# Study Guide: Designing a Binder for a DinB Family Protein

## The target and its site

The target is a DinB family protein from bacteria, and the sequence shown may be only one of its domains. The binder is a small designed protein of 71 residues. Every structure and every outcome described here is a computed prediction; nothing has been measured.

Target sequence: MTTDPETLRIRSYLQSQAAEKSVEDLIARVEEGMKELAEAALAINPGARTTVPRGETWSPEDCLRHATGSDIHCARQILHVACTGELPGGEEQAPAGTFEEMLASHREALDSLYVHVREAGAGAFLDVKWEHPFFGELNWREWLLFLRIHAKDHARQLAAMAGSS

Starting binder sequence: RDEFFKSLTISGLKHLSIEDLYYKYEWVLRNSPPGDPAAQAMLAAIERTIAEKFRAFAEIIGESDEEFRRQ

Predicted starting complex, target first:
Amino acid sequence: MTTDPETLRIRSYLQSQAAEKSVEDLIARVEEGMKELAEAALAINPGARTTVPRGETWSPEDCLRHATGSDIHCARQILHVACTGELPGGEEQAPAGTFEEMLASHREALDSLYVHVREAGAGAFLDVKWEHPFFGELNWREWLLFLRIHAKDHARQLAAMAGSS
Amino acid sequence: RDEFFKSLTISGLKHLSIEDLYYKYEWVLRNSPPGDPAAQAMLAAIERTIAEKFRAFAEIIGESDEEFRRQ
């Protein structure tokens, strides 16, 4: 698969903004996206959450479970690198339960991430990088900023599902 | 996991992360006969979906970063 031209622009953005912004500024940007995700999820009528919309293959529940599972996994990796300087490992584990339970697990992982990256400090272990599937090797600050983009992308997916149900 | 990707249709691709889209792409390559028309259609659809996601990411960034949008 060939590299999309937008990949390079986005990678450069992640690198430059993560280098320029404080940890608090990065957290604020991530939180803006994560609140949008949670709002989009909760806007879906409870009765529609487990129903696959016409023309789709996933229910809103499937979408949210995938999105929160990915976020929780990334949050654990970022936390691990920021705190220890070791390359991350582990496998993605999707959260169980209802919309509210998935969002609670998601919130717990994010809050833990924020506490730990604040404690680690802006300069901790920035020489440690690991492969993003699309943007190449990123350090933990660049990965942290990416979570905003990831959250808003999934928020838009959930909003679209609400409109087509 | 493999059963999920086997049953996933083209309309379902938009719900996957780009990471899972790459996994599905490789899965189709490994598990389809050479030249199978359905497999070729799925591979093309995955490529289009990945490109659409990168454009969506750029739009998200550009909403909050005017300099990025102008580039």

The site on the target is mixed. Ile10 and Tyr13 offer a greasy patch on one helix, and Trp58 stands in a loop beside Glu56 and Thr57. His66 lies near the acidic Glu92. Phe134 and Phe135 form another greasy area, near the chain's start at Met1. A long helix carries Arg148, Lys152, Asp153 and Arg156, so charge matters too. The starting binder covers this surface mainly with its second, third and fourth helices, and its short fifth helix reaches Arg9, Ile10 and Tyr13.

Each candidate below changes the current lead, meaning the best design so far. Try to guess each outcome before reading the solution.

## Arg148 and the Trp58 loop

Problem: Binder Ser64, near the end of helix 4, hydrogen-bonds to target Arg148. Good or bad for predicted binding: Ser64→Phe?

Solution: Neither good nor bad; the prediction is about level, and the starting design remains the current lead. Phe64 gives up the hydrogen bond but lies against target Tyr13, Arg148 and Lys152. Perhaps the added greasy contact roughly pays for the lost polar one.

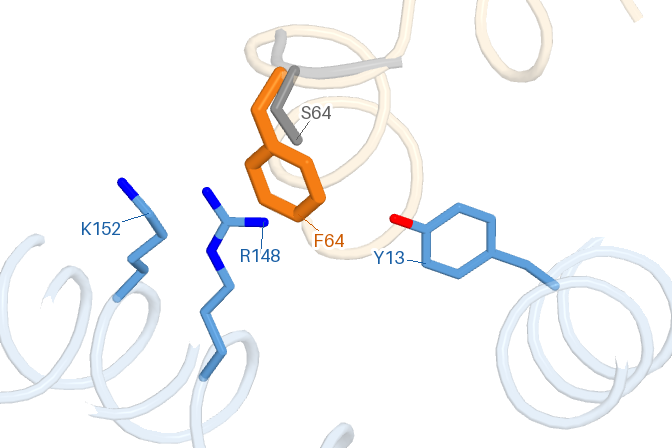
Close-up of Ser64→Phe, with the old side chain in gray, the new one in orange and target residues Tyr13, Arg148 and Lys152 in blue. Dashes in these pictures mark polar contacts in a single prediction; the discussion ignores those that don't recur across predictions.

Problem: Binder Gly12, in helix 2, has no side chain and only grazes target Thr57. Might the Gly12→Ala variant be expected to bind the target more poorly?

Solution: No; it should bind far better, and it becomes the current lead. Ala12 now rests against target Trp58, and elsewhere binder Glu19 gains a hydrogen bond to target His132. A likely reason is that even one methyl group gives the large, greasy tryptophan something to touch.

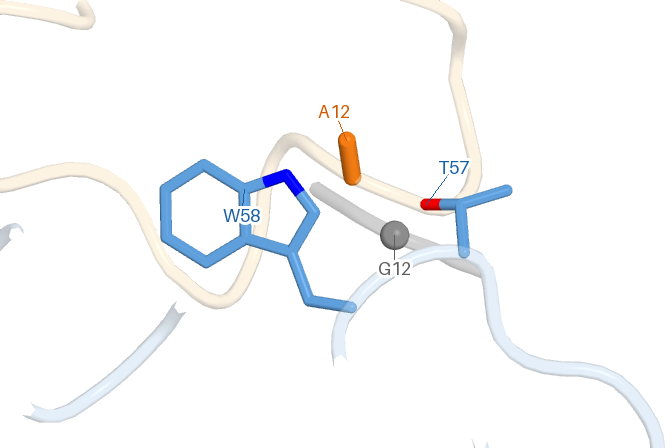
Close-up of Gly12→Ala, with target residues Thr57 and Trp58.

## From His66 to Met1 and Asp153

Problem: Binder Asp20, in helix 3, sits close to target Glu92, a residue of like charge. Binder Phe57, in helix 4, lies against target Ile10, Phe146, Ile149 and Asp153. Would you kindly say whether the Asp20→Asn/Phe57→Met variant is a gain or a loss for predicted binding?

Solution: Seemingly a heavy loss, so the current lead stays. Asn20 merely grazes target Trp58 and His66, while Met57 keeps only Ile149. The shrunken greasy contact at 57 may contribute, but the two edits came together and the blame can't be divided.

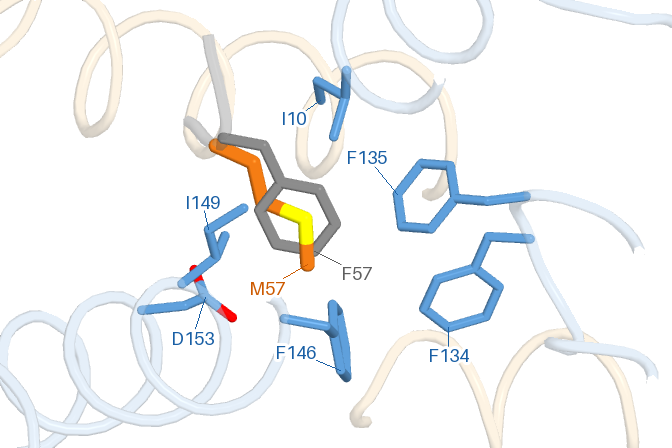
Close-up of Phe57→Met, with target residues Ile10, Phe134, Phe135, Phe146, Ile149 and Asp153.

Problem: Binder Ile50, in helix 4, lies against target Met1 and Phe134. Is predicted binding lost with Ile50→Val?

Solution: Yes, binding is expected to decline sharply, and the current lead is kept. Val50 still meets Phe134 but no longer Met1, and binder Tyr25 lets go of Met1 as well. The smaller side chain probably reaches less of this greasy corner.

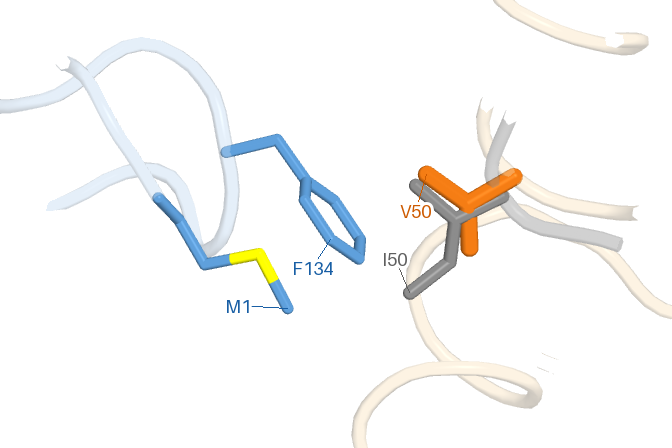
Close-up of Ile50→Val, with target residues Met1 and Phe134.

Problem: Return to binder Asp20, which faces target Glu92 with like charge. Is Asp20→Ile an upgrade over the current lead for predicted binding?

Solution: No, it's a predicted downgrade, and the lead is unchanged. Ile20 lies against target His66, and the like-charge approach to Glu92 is gone, yet the prediction worsens. One possible reason is that a greasy side chain suits these polar surroundings poorly.

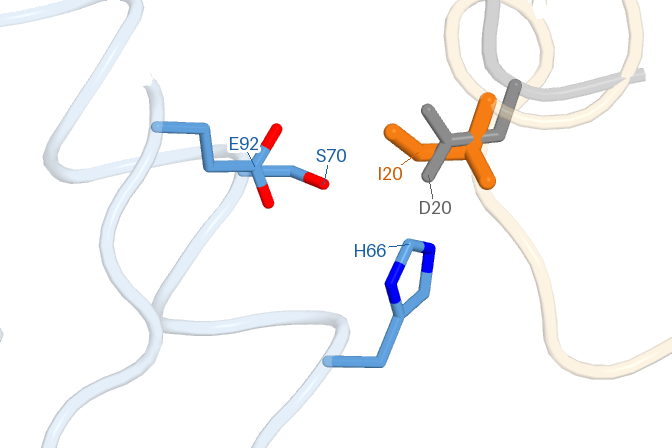
Close-up of Asp20→Ile, with target residues His66, Ser70 and Glu92.

Problem: Binder Lys53, in helix 4, forms a salt bridge with target Asp153. Suppose someone swapped in Lys53→Gln. Would that be an upgrade for predicted binding?

Solution: No, a large downgrade is expected, and the lead holds. Gln53 only brushes target Asp153 and Gln157. Glutamine is polar but uncharged, so it cannot replace the salt bridge, which is the likeliest cause.

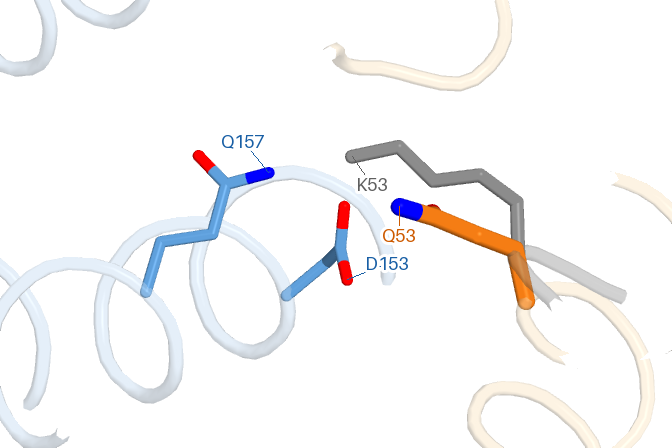
Close-up of Lys53→Gln, with target residues Asp153 and Gln157.

## The charged partners Arg156, Asp153 and Glu56

Problem: Binder Glu63, late in helix 4, forms a salt bridge with target Arg156. Binder Glu47, at the other end of that helix, just grazes target Met1. Good or bad for predicted binding: Glu47→Arg/Glu63→Met?

Solution: Bad, and by a wide margin, so the current lead carries on. Neither new side chain makes a lasting contact with the target. Losing the salt bridge to Arg156 probably hurts, though the paired edits leave each one's share unknown.

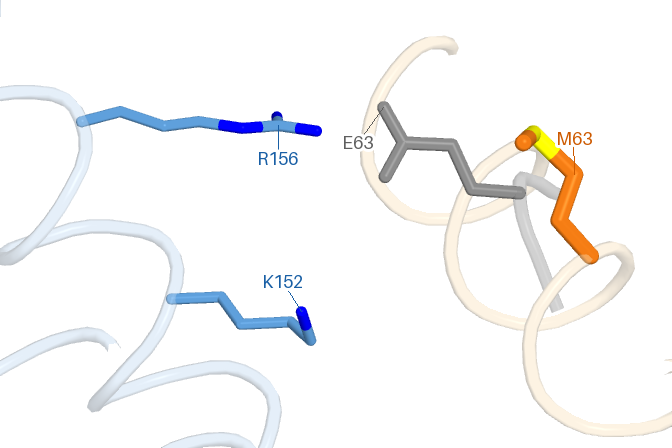
Close-up of Glu63→Met, with target residues Lys152 and Arg156.

Problem: Binder Lys53 is paired with target Asp153. Might the Lys53→Arg variant be expected to bind the target more poorly?

Solution: Yes, poorer binding is expected, though the drop is smaller than with glutamine. The current lead stands. Arg53 keeps the salt bridge, so the contacts at this position don't explain the loss. Elsewhere, hydrogen bonds from binder Ser11 to target Thr57 and from binder Glu19 to target His132 disappear; arginine's larger size might disturb the fit.

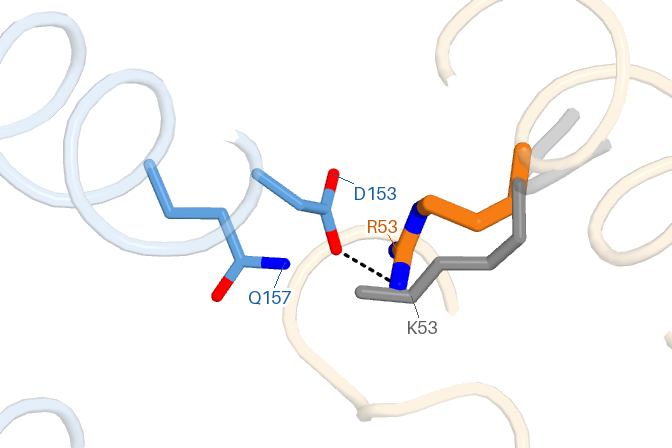
Close-up of Lys53→Arg, with target residues Asp153 and Gln157.

Problem: Binder Lys14, in helix 2, forms a salt bridge with target Glu56, and its backbone hydrogen-bonds to target Gln157. Would you kindly say whether the Lys14→Gln variant is a gain or a loss for predicted binding?

Solution: Seemingly a large loss, and the lead does not change. The backbone hydrogen bond survives, but the salt bridge does not. The missing positive charge opposite Glu56 is the likely reason.

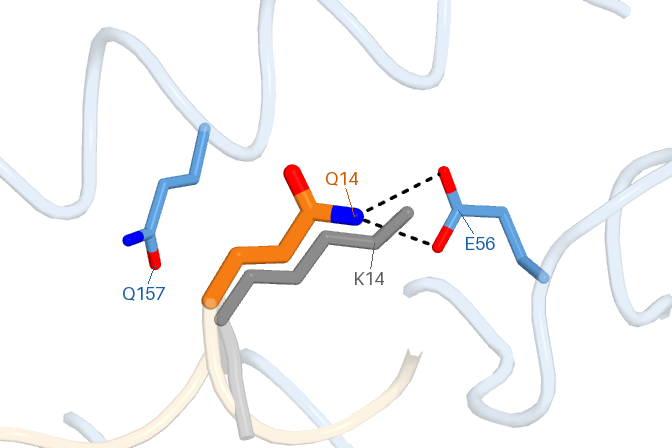
Close-up of Lys14→Gln, with target residues Glu56 and Gln157.

## His66, Glu92 and Trp58

Problem: Binder Asp20 still lies near target Glu92. Is predicted binding lost with Asp20→His?

Solution: Yes, binding is predicted to decline strongly, and the current lead remains. His20 hydrogen-bonds to target His66 and Glu92 and lies against His66, so its own contacts look richer. They don't explain the result. Elsewhere, the hydrogen bond from binder Glu19 to target His132 is lost.

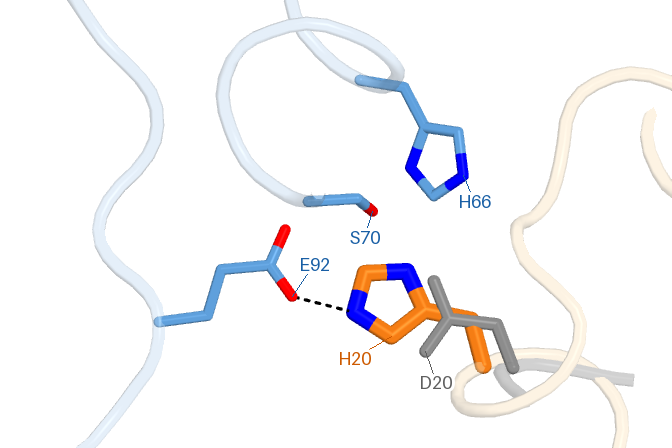
Close-up of Asp20→His, with target residues His66, Ser70 and Glu92.

Problem: Binder Leu16, in the loop between helices 2 and 3, sits against target Trp58. Is Leu16→Ala an upgrade over the current lead for predicted binding?

Solution: No, it's a downgrade by prediction, and the lead is retained. Ala16 has no lasting contact with the target. It is probably too small to replace leucine's greasy contact with Trp58.

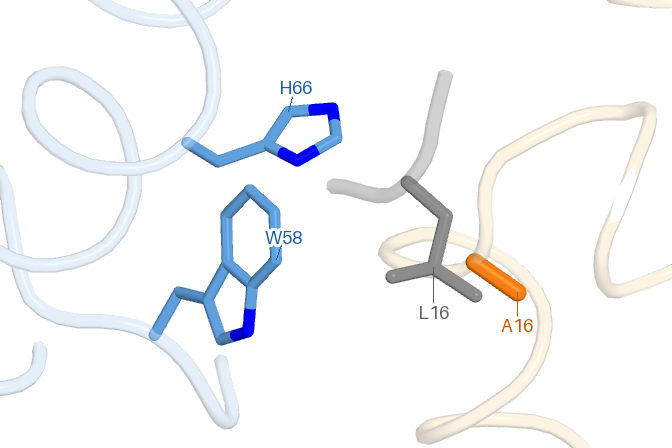
Close-up of Leu16→Ala, with target residues Trp58 and His66.

Problem: Binder Asp20 is again near target Glu92, while binder Ile61, in helix 4, lies against target Ile10, Tyr13 and Ile149. Suppose someone swapped in Asp20→His/Ile61→Val. Would that be an upgrade for predicted binding?

Solution: No, a steep downgrade is predicted, and the current lead stays in place. The modelled placement of this variant is too uncertain to read new contacts from. Asp20→His alone also fared far worse, so the part played by Ile61→Val stays unknown.

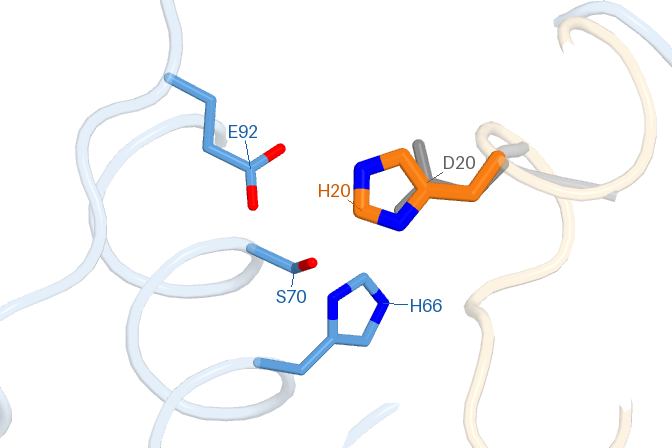
Close-up of Asp20→His, with the variant laid onto the earlier design's pose and target residues His66, Ser70 and Glu92.

## Phe135, Tyr13 and Met1

Problem: Binder Phe54, in helix 4, lies against target Asp4, Thr7, Ile10, Phe134 and Phe135. Good or bad for predicted binding: Phe54→Leu?

Solution: Good, by a wide margin; this variant becomes the current lead. Leu54 touches only Asp4 and Phe135, so its own contacts don't explain the gain. Elsewhere, binder Leu8 reaches target Trp58 and binder Thr9 hydrogen-bonds to target Thr57. The smaller side chain may let the binder settle better.

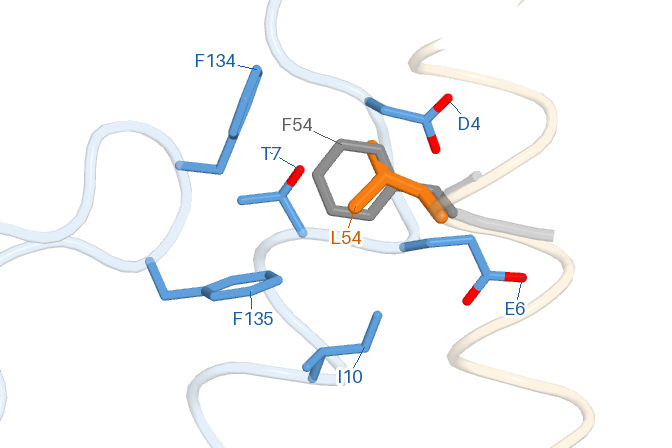
Close-up of Phe54→Leu, with target residues Asp4, Glu6, Thr7, Ile10, Phe134 and Phe135.

Problem: Binder Phe68, in helix 5, lies against target Arg9, Ile10 and Tyr13, and its backbone hydrogen-bonds to Arg9. Might the Phe68→Glu variant be expected to bind the target more poorly?

Solution: Yes, poorer binding is expected, and the current lead is kept. Glu68 forms salt bridges with target Lys21 and Arg29 but leaves all three former partners. The new charge pairs apparently don't make up for the lost greasy contact.

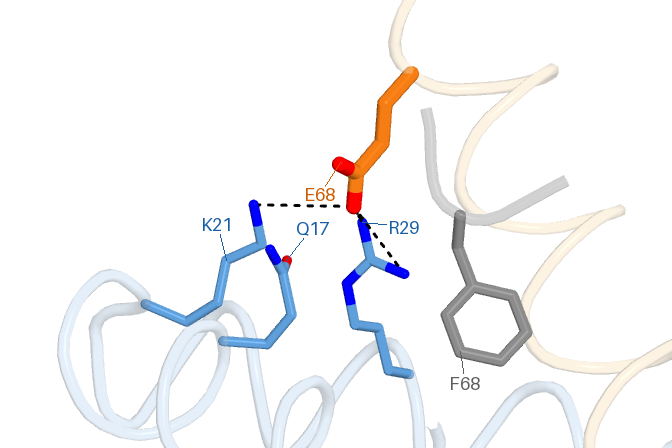
Close-up of Phe68→Glu, with the old binder laid onto the new pose and target residues Gln17, Lys21 and Arg29.

Problem: Binder Phe68 holds the same contacts as before, while binder Arg1, at the chain's start, has no lasting contact with the target. Would you kindly say whether the Arg1→Ile/Phe68→Tyr variant is a gain or a loss for predicted binding?

Solution: Seemingly a loss, so the lead is unaltered. Tyr68 keeps target Tyr13, adds Gln17 and hydrogen-bonds to target Ser16, but gives up Arg9 and Ile10. Ile1 still touches nothing. The lost contacts at 68 may matter, though the edits weren't tested apart.

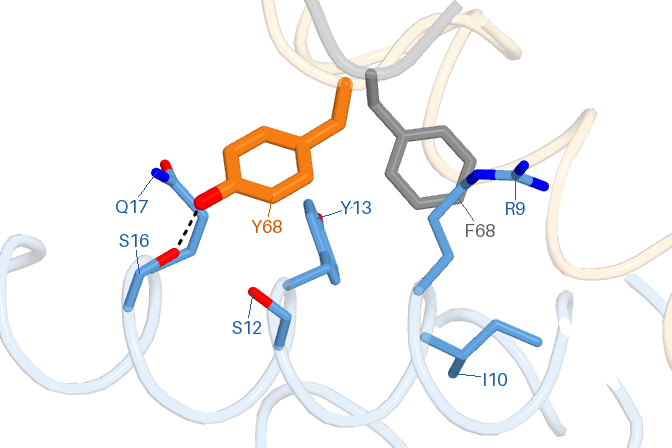
Close-up of Phe68→Tyr, with target residues Arg9, Ile10, Ser12, Tyr13, Ser16 and Gln17.

Problem: Binder Lys24, in helix 3, has no lasting contact with the target, and binder Ile50 lies against target Met1 and Phe134. Is predicted binding lost with Lys24→Ala/Ile50→Val?

Solution: No, it's gained, by a plain margin, and the variant becomes the current lead. Val50 keeps both Met1 and Phe134 this time, whereas it lost Met1 when tried alone in an earlier lead. Ala24 touches nothing. The contacts don't show which edit helps, or whether the changed background does.

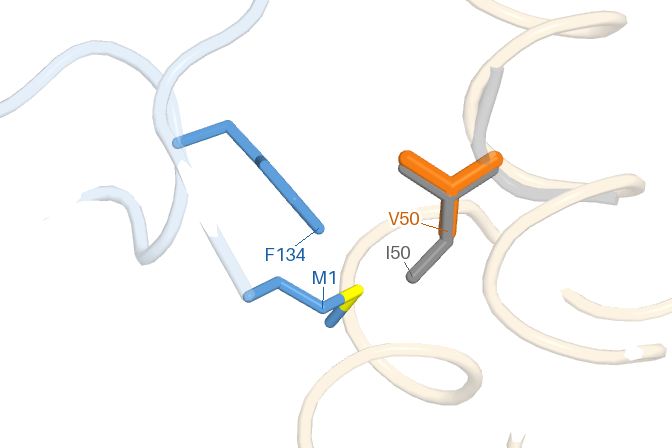
Close-up of Ile50→Val, with target residues Met1 and Phe134.

## What this target wants from a binder

The overall best design is this current lead, which carries Gly12→Ala, Phe54→Leu, Lys24→Ala and Ile50→Val. It is predicted to bind far better than the starting design.

Final binder sequence: RDEFFKSLTISALKHLSIEDLYYAYEWVLRNSPPGDPAAQAMLAAIERTVAEKLRAFAEIIGESDEEFRRQ

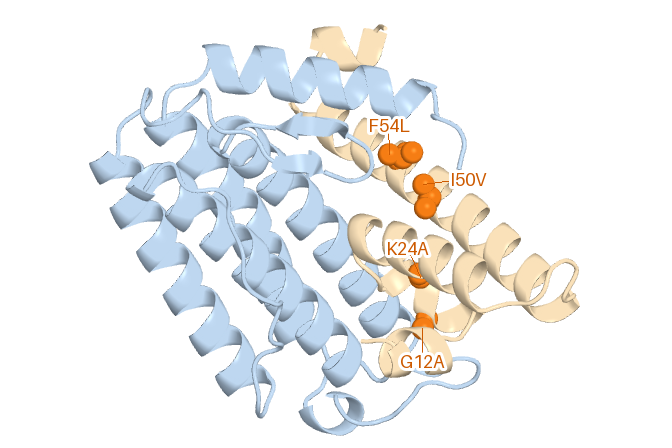
The whole final complex, with the target in pale blue, the binder in pale orange and the side chains that differ from the start as orange spheres.

The predictions favor greasy side chains of fitted size. Trp58 wants leucine at binder position 16 and at least alanine at 12. Position 54 does better with leucine than with phenylalanine, so more bulk is not always better. Position 68 favors phenylalanine over glutamate and, less certainly, over tyrosine. Phenylalanine at 57 looks worth keeping, though its one replacement came with another edit. At 50, valine fared badly alone but well alongside Lys24→Ala in a later lead, so its value seems to depend on its surroundings.

The predictions also favor matched charges: lysine at 14 for Glu56, lysine at 53 for Asp153 and, probably, glutamate at 63 for Arg156. Avoid neutral replacements at 14 and 53; even arginine at 53 costs something. Keep aspartate at 20 near His66, despite the nearby Glu92: isoleucine and histidine each fared worse there, as did asparagine in a paired edit. Position 64 tolerates phenylalanine in place of serine. The broader lesson is that gaining a contact at one position does not guarantee better predicted binding overall.